Antibody variants against a response regulatory domain-containing protein

The target is a response regulatory domain-containing protein: MSQNKERPVVFVVEDGDGTRQLSCLVLESYGFTCRSAGSVEEALTLIDSDPRVDVLFSDIHFPGGLTGVDLALKTAYAPYNLPVLLTSGLAVEYVEEILPDGVAFLEKPYTPEQLLTAIRSVMAKRRVLATPGV

The starting antibody Fv, numbered sequentially along each chain, is: VH: QVQLVQSGAEVKKPGASVKVSCKASGYTSTFYFVHWVRQAPGQGLEWMGYIMVLTGKKKYAQNFQDRVTMTRDTSISTAYMELSRLRSDDTAVYYCARSDTKSPRPHIKYWGQGTTVTVSS VL: DIVMSQSPSSLSASVGDRVTITCKSSQSLYYEGQQKNFLAWYQQKPGKSPKLLIYWADKLQSGVPDRFSGSGSGTDFTLTISSLQPEDFATYYCQQNLMKYTFGQGTKLEIK

The two are predicted to dock like this:
Amino acid sequence: MSQNKERPVVFVVEDGDGTRQLSCLVLESYGFTCRSAGSVEEALTLIDSDPRVDVLFSDIHFPGGLTGVDLALKTAYAPYNLPVLLTSGLAVEYVEEILPDGVAFLEKPYTPEQLLTAIRSVMAKRRVLATPGV
Amino acid sequence: QVQLVQSGAEVKKPGASVKVSCKASGYTSTFYFVHWVRQAPGQGLEWMGYIMVLTGKKKYAQNFQDRVTMTRDTSISTAYMELSRLRSDDTAVYYCARSDTKSPRPHIKYWGQGTTVTVSS
Amino acid sequence: DIVMSQSPSSLSASVGDRVTITCKSSQSLYYEGQQKNFLAWYQQKPGKSPKLLIYWADKLQSGVPDRFSGSGSGTDFTLTISSLQPEDFATYYCQQNLMKYTFGQGTKLEIK
């Protein structure tokens, strides 16, 4: 009996074209399939049309529009239940109030190995989370 | 253009509570902090705490931790600060203030007009 | 909490003078990951709400006259007014935004 051998899908949300491509190359070199978007709005559209996503990896800040925190609030809980990893140039103690409950964080700068570790950690956790306290 | 309009002046007795409102207009995002800052007559600015509007998470200054509650209602773009167990030295102008939306640790940029709270017997 | 100390508490100066106000923090405000100092300066005139002058220690807020400047790093910061104008009569506050948002006690500037 064969198992599903499809590579896990990481969806990368990053507004910088070069940074986005580099992240995808790194993730693909570690055995992931990369999907990507340049904005939160684009990411939501693509995920709705093709839900094959195992981890969502996003910057917090984008020019105009929605933030990575908005994205996490829309996707980390039911009905999507996606594992979400957010990244920013601030240490976690400075972003605590902006992170939704159960959403993981990776401080910039990070090495490729740190990214891989963070992605695997997020994937290993249960994706069904309680609704954030508001 | 962001504008912050606060509720009107309040006169309270010691031991009571006060709840000040701060209504925002001109914003299209909920990714920002609302700060509360007070100023007693002849004194400096004293930061009381903030609430992150999108998540509802908050942080309070240590000396207000047990008396202040900050909340918000995103459906009407309004933040609230409630201070309980009022004393005469809580007499002050209370400001709401908002950060700009594009940083996790943004500087305070927009200020409300202030609400005078007088605590007297 | 990070304690902010300003000096002097008050000063008097004449129109045209160069004025400096200092601010010290109990902890470094420099965050290497962003290469920024999380320090702002505010002006408050009597009966008015505060106004942002400087952020990230040395960046001038839009619409603020260029006679205002900020300098310093780590724990020691300075606000400078290069040529004092009559409208600069005010109280000035430094504020850190690295850990919570705490203000200095203020410096009252009186113009002779």

All structures and changes in binding here come from computation, not from measurement.

If the starting design acquires light-chain Y101F, which way would binding move?

Result: Upward, the prediction says. The tyrosine in CDR-L3 has no lasting contact with the target, whereas phenylalanine rests against target Y94. Dropping the hydroxyl may help the two rings settle together. This mutant becomes the working design.

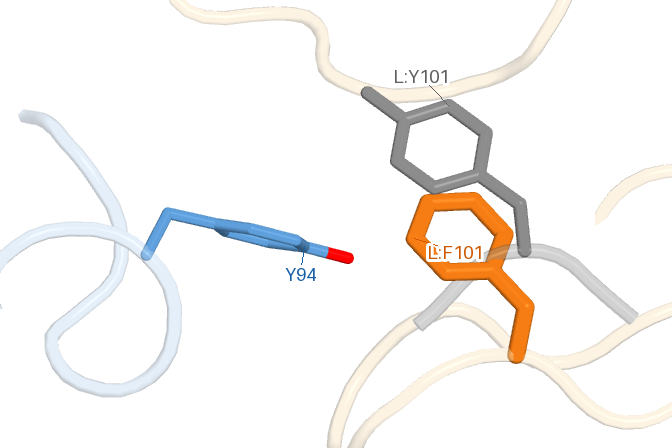
Light-chain Y101F beside target Y94, with the old side chain in gray, the new one in orange and the target in blue. Dashes in these pictures mark polar contacts in a single prediction; the text goes by what most predictions agree on, which may be fewer bonds.

Does heavy-chain P106V + light-chain G33N leave affinity intact?

Result: Predicted affinity actually increases. In CDR-H3, valine lies against target Y94 as proline does. In CDR-L1, glycine only grazes target E107, K108 and P109, while asparagine hydrogen-bonds to E107. Heavy-chain K57 also gains a bond to the target E96 backbone. Either edit could be responsible, and both are kept.

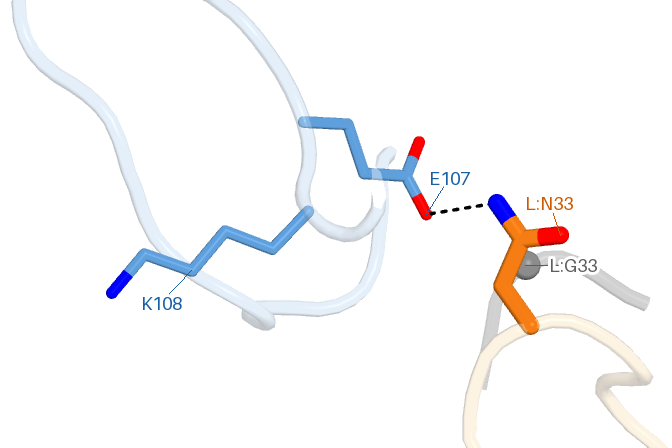
Light-chain G33N with target E107 and K108.

Would heavy-chain K58S compromise the antibody's hold on the target?

Result: Yes, the predicted hold is far weaker. This CDR-H2 lysine only brushes target E97, and the mutant cannot be placed reliably, so the contacts do not explain the loss. The lysine stays.

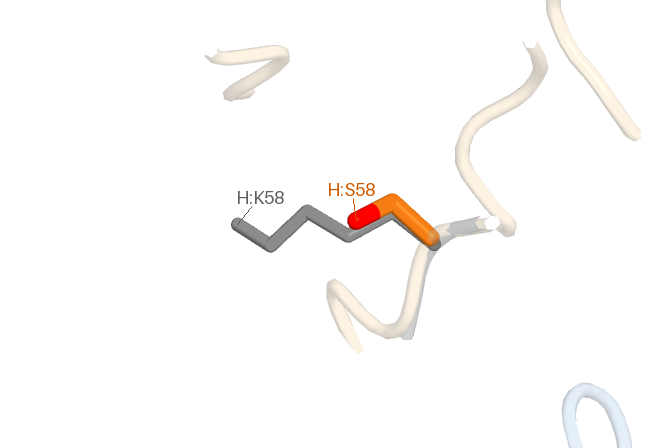
Heavy-chain K58S laid onto the earlier design's pose, with no target residue close enough to draw.

Does heavy-chain L54H + light-chain Y31V disrupt association with the target?

Result: Yes, modelled association is badly disrupted. The CDR-H2 leucine sits against target V69, D70 and L73 on a helix, and the CDR-L1 tyrosine meets target A91 and V92 and hydrogen-bonds to E107. Both patches may suffer, but the mutant has no trustworthy pose to check. Neither edit is kept.

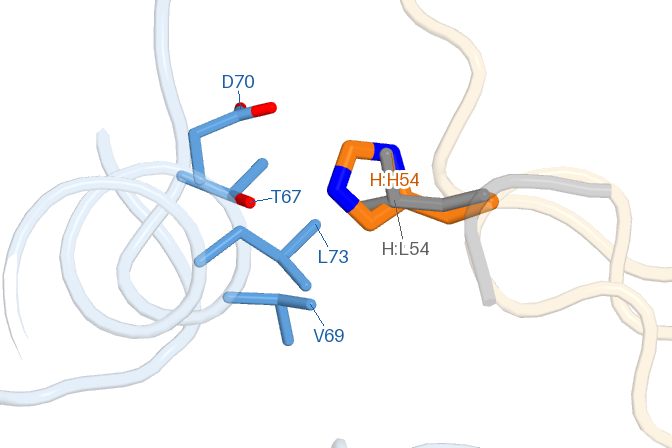
Heavy-chain L54H with target T67, V69, D70 and L73.

Suppose the working design takes on heavy-chain L54D + light-chain L98Y: where does binding go?

Result: Sharply downward, by prediction, with no dependable structure. Aspartate would put a charge beside the nonpolar target V69 and L73, a plausible cost. The bulkier tyrosine could also matter, although the CDR-L3 leucine it replaces only skims target E93 and Y94. The pair is dropped.

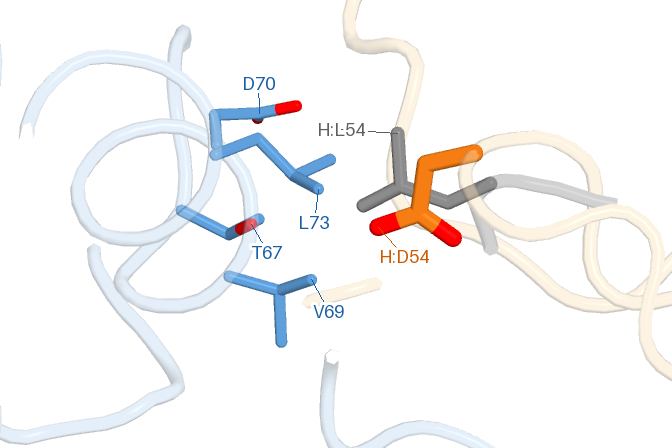
Heavy-chain L54D with target T67, V69, D70 and L73.

Is affinity preserved with heavy-chain K58R + light-chain N97T?

Result: No, computed affinity drops. Arginine, like lysine, hardly reaches target E97. In CDR-L3, the asparagine's backbone hydrogen-bonds to target Y94, while threonine makes no stable contact. That lost bond may be the cause, though the edits are not separated. Both are left behind.

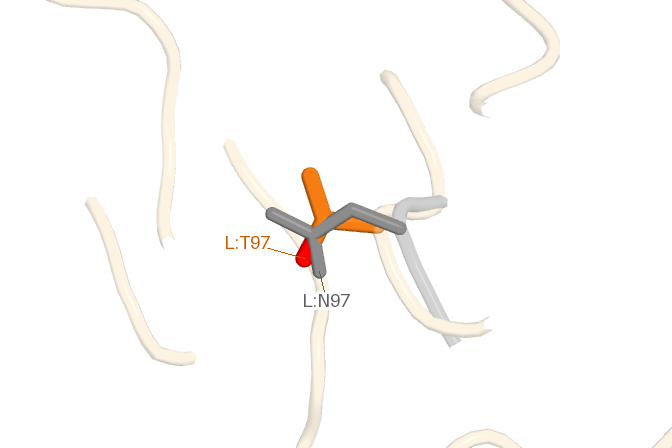
Light-chain N97T, with the old binder laid onto the new pose and no target residue near enough to draw.

Is light-chain Q34W likely to loosen the antibody's grip?

Result: Yes, the expected grip is much weaker. The CDR-L1 glutamine hydrogen-bonds to the backbone of target G89. The mutant yields no convincing pose, but a large, rigid ring may be unable to reproduce that bond against the target loop. Glutamine remains.

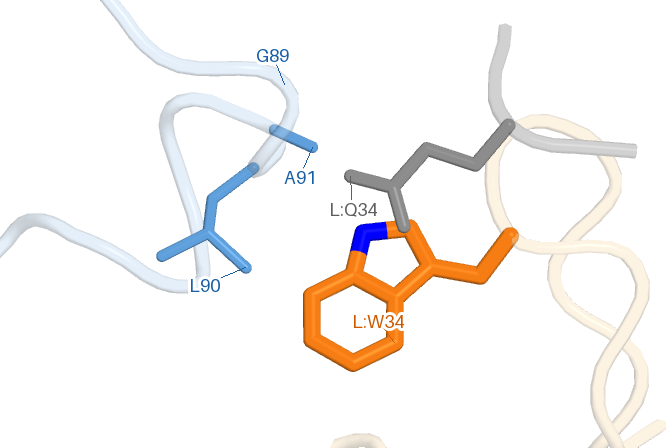
Light-chain Q34W with target G89, L90 and A91.

Does heavy-chain T101V interfere with association?

Result: No, association is predicted to improve. The CDR-H3 threonine has no consistent partner, while valine nestles against target L90 and I98. Swapping a hydroxyl for a methyl keeps the shape and probably suits these greasy neighbors. Elsewhere, heavy-chain S103 picks up target H61 and heavy-chain L54 lets go of target D70. The edit joins the working design.

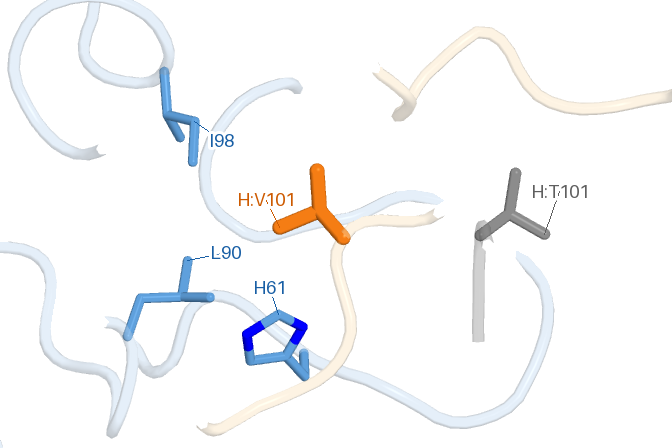
Heavy-chain T101V with target H61, L90 and I98, the old binder laid onto the new pose.

Which direction would binding take with heavy-chain R105D?

Result: Upward, as modelled. The CDR-H3 arginine makes only glancing contact with target L90, whereas aspartate lies against target Y94. Nearby, heavy-chain S103 leaves target H61 and hydrogen-bonds to target S88 and the L90 backbone, though light-chain N33 loses its packing against target E107. The shorter side chain may let CDR-H3 seat better. The edit is carried forward.

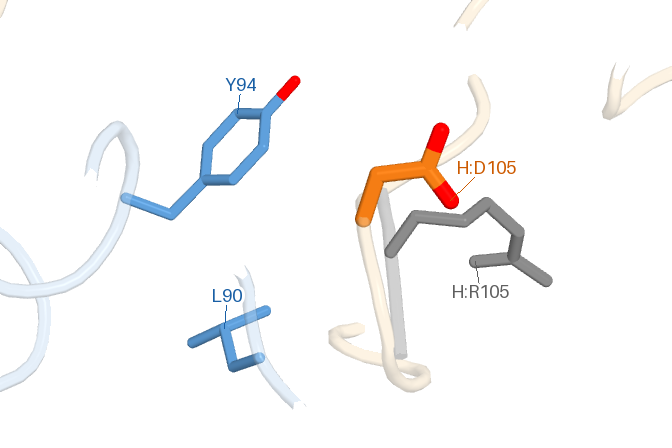
Heavy-chain R105D with target L90 and Y94.

Does affinity hold up under light-chain Y31I?

Result: No, predicted affinity falls. Tyrosine covers target A91 and hydrogen-bonds to target E107 and the V92 backbone. Isoleucine, shorter and without a polar tip, keeps none of this, and heavy-chain K59 loses its salt bridge to target E93. The working design is unchanged.

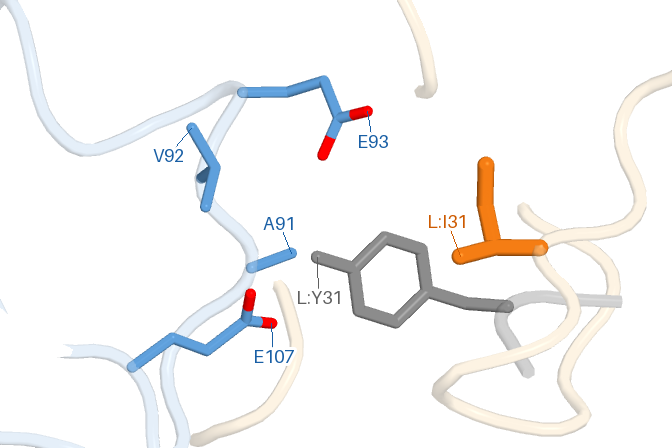
Light-chain Y31I with target A91, V92, E93 and E107.

Would light-chain M99H weaken the hold on the target?

Result: Unlikely; the computed hold stays about the same. Both residues merely graze target E93, so this CDR-L3 side chain seems to contribute little. Methionine is retained.

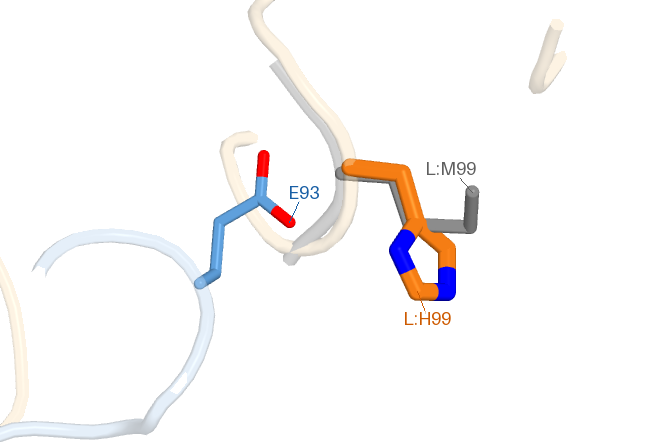
Light-chain M99H with target E93.

Is association disrupted by light-chain Y31M?

Result: Yes, modelled association weakens. Methionine brushes target E93 but replaces neither of the tyrosine's hydrogen bonds, and the salt bridge from heavy-chain K59 to target E93 again disappears. As with isoleucine, hydrophobic bulk alone appears insufficient. The edit is set aside.

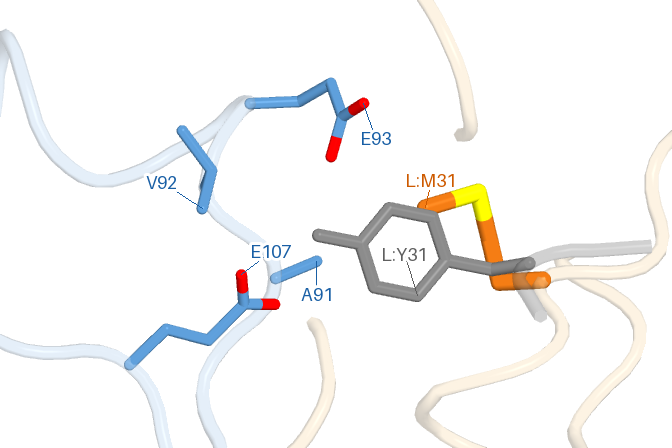
Light-chain Y31M with target A91, V92, E93 and E107.

If the working design acquires heavy-chain K57N + heavy-chain S103W, how would binding shift?

Result: Downward, according to the prediction. In CDR-H2, asparagine still bonds to the target backbone but lacks lysine's salt bridge to target D101. In CDR-H3, tryptophan spreads over target H61, G89, L90, A91 and Y94, trading serine's bonds to target S88 and L90 for one to the G89 backbone. Either exchange could be costly, and neither is kept.

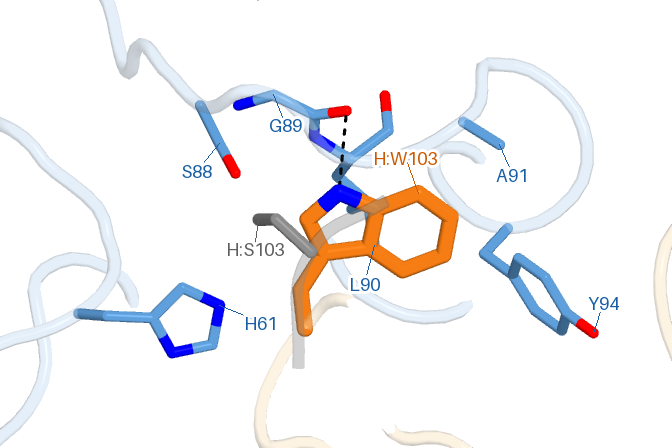
Heavy-chain S103W with target H61, S88, G89, L90, A91 and Y94.

Does heavy-chain P104H + light-chain Y31W leave affinity intact?

Result: No, affinity is expected to drop. Histidine bonds to the target G89 backbone in place of proline's backbone link to target A91. Tryptophan still touches target A91 and E107 but makes neither of tyrosine's hydrogen bonds, and heavy-chain S103 loses its bonds too. The blame cannot be divided, and the pair is discarded.

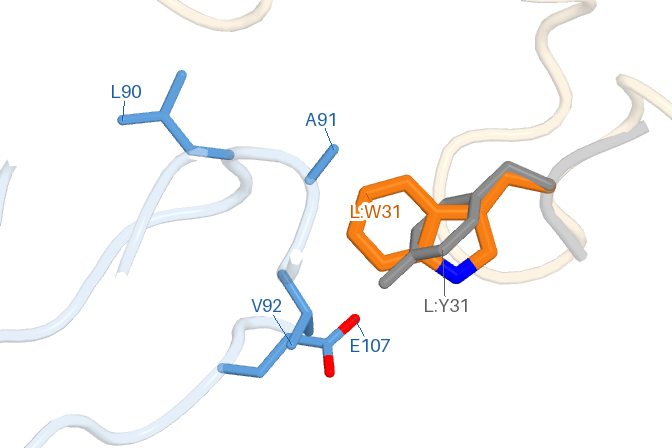
Light-chain Y31W with target L90, A91, V92 and E107.

Would heavy-chain K57H + light-chain Q34F compromise the antibody's hold?

Result: Yes, the predicted loss is large. Histidine keeps the backbone bonds but turns the salt bridge with target D101 into a hydrogen bond. Phenylalanine leans on target G89 and L90 without glutamine's bonds to target E107 and the G89 and K108 backbones. These polar losses may add up. Neither edit is adopted.

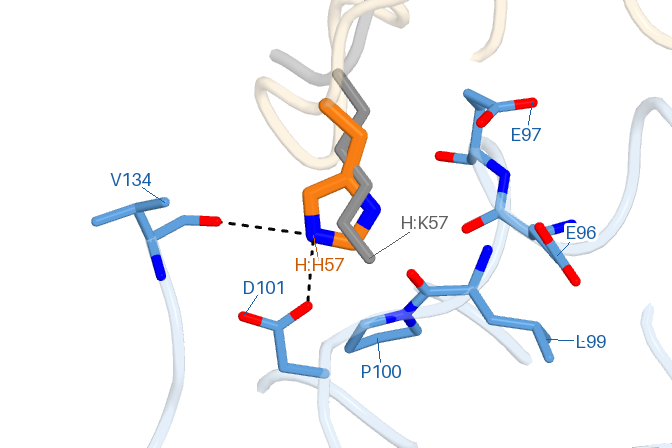
Heavy-chain K57H with target E96, E97, L99, P100 and D101.

Does heavy-chain S103R disturb association with the target?

Result: No, computed association is essentially unaffected. Arginine gives up serine's hydrogen bonds but stretches along target H61, G89 and L90, which may compensate. The working design keeps serine.

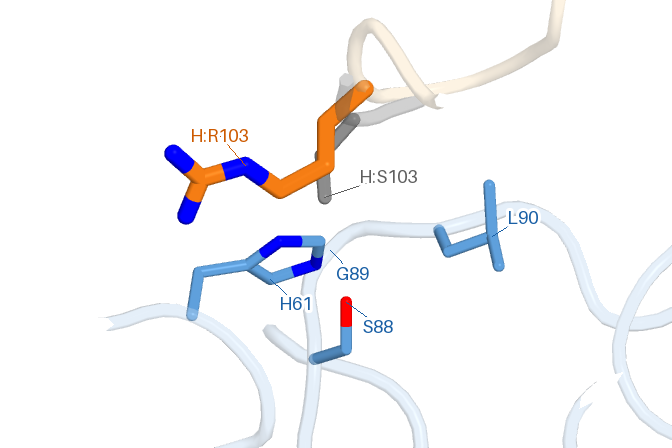
Heavy-chain S103R with target H61, S88, G89 and L90.

The best design overall carries heavy-chain T101V + R105D + P106V and light-chain G33N + Y101F. It has a confidently modelled interface and is predicted to bind far better than the start: VH: QVQLVQSGAEVKKPGASVKVSCKASGYTSTFYFVHWVRQAPGQGLEWMGYIMVLTGKKKYAQNFQDRVTMTRDTSISTAYMELSRLRSDDTAVYYCARSDVKSPDVHIKYWGQGTTVTVSS VL: DIVMSQSPSSLSASVGDRVTITCKSSQSLYYENQQKNFLAWYQQKPGKSPKLLIYWADKLQSGVPDRFSGSGSGTDFTLTISSLQPEDFATYYCQQNLMKFTFGQGTKLEIK

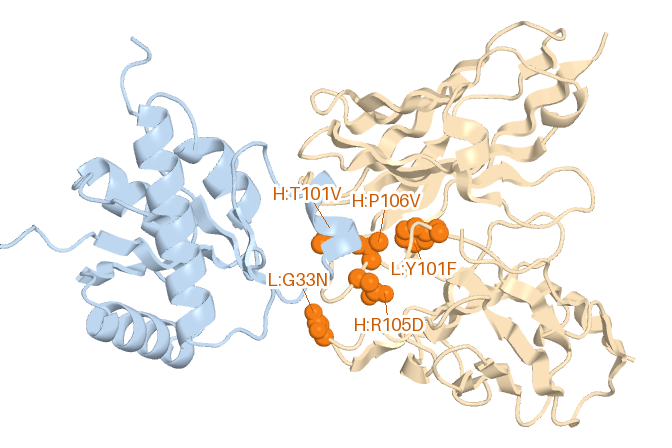
The whole final complex, with the target in pale blue, the binder in pale orange and the side chains that differ from the start as orange spheres.

The predictions favor a binder that covers this target's hydrophobic patches with nonpolar side chains. Heavy-chain F31 and L54 lie against target V69, heavy-chain F33, M52 and V101 gather around target I98, and heavy-chain V106 and light-chain F101 meet target Y94. At position 101 of each antibody chain, the residue without a hydroxyl does better. At heavy-chain 105, also beside target Y94, aspartate is preferred to arginine.

Around those patches, the favored design supplies specific polar partners. Heavy-chain K57 and K59 offer positive charge to target D101, E93 and E97, and heavy-chain Y50 hydrogen-bonds to target E97. Light-chain Y31 and Q34 bond to target E107 and the target backbone, and light-chain N97 bonds to target Y94. There is some room for variation, with arginine tolerated at heavy-chain 103 and histidine at light-chain 99.

The predictions argue against aliphatic replacements for light-chain Y31, large rings at light-chain 34, and serine at heavy-chain 58 despite that position's slight contact. Polar residues at heavy-chain 54 and loss of the lysine at heavy-chain 57 also look unfavorable, though that evidence comes only from paired edits.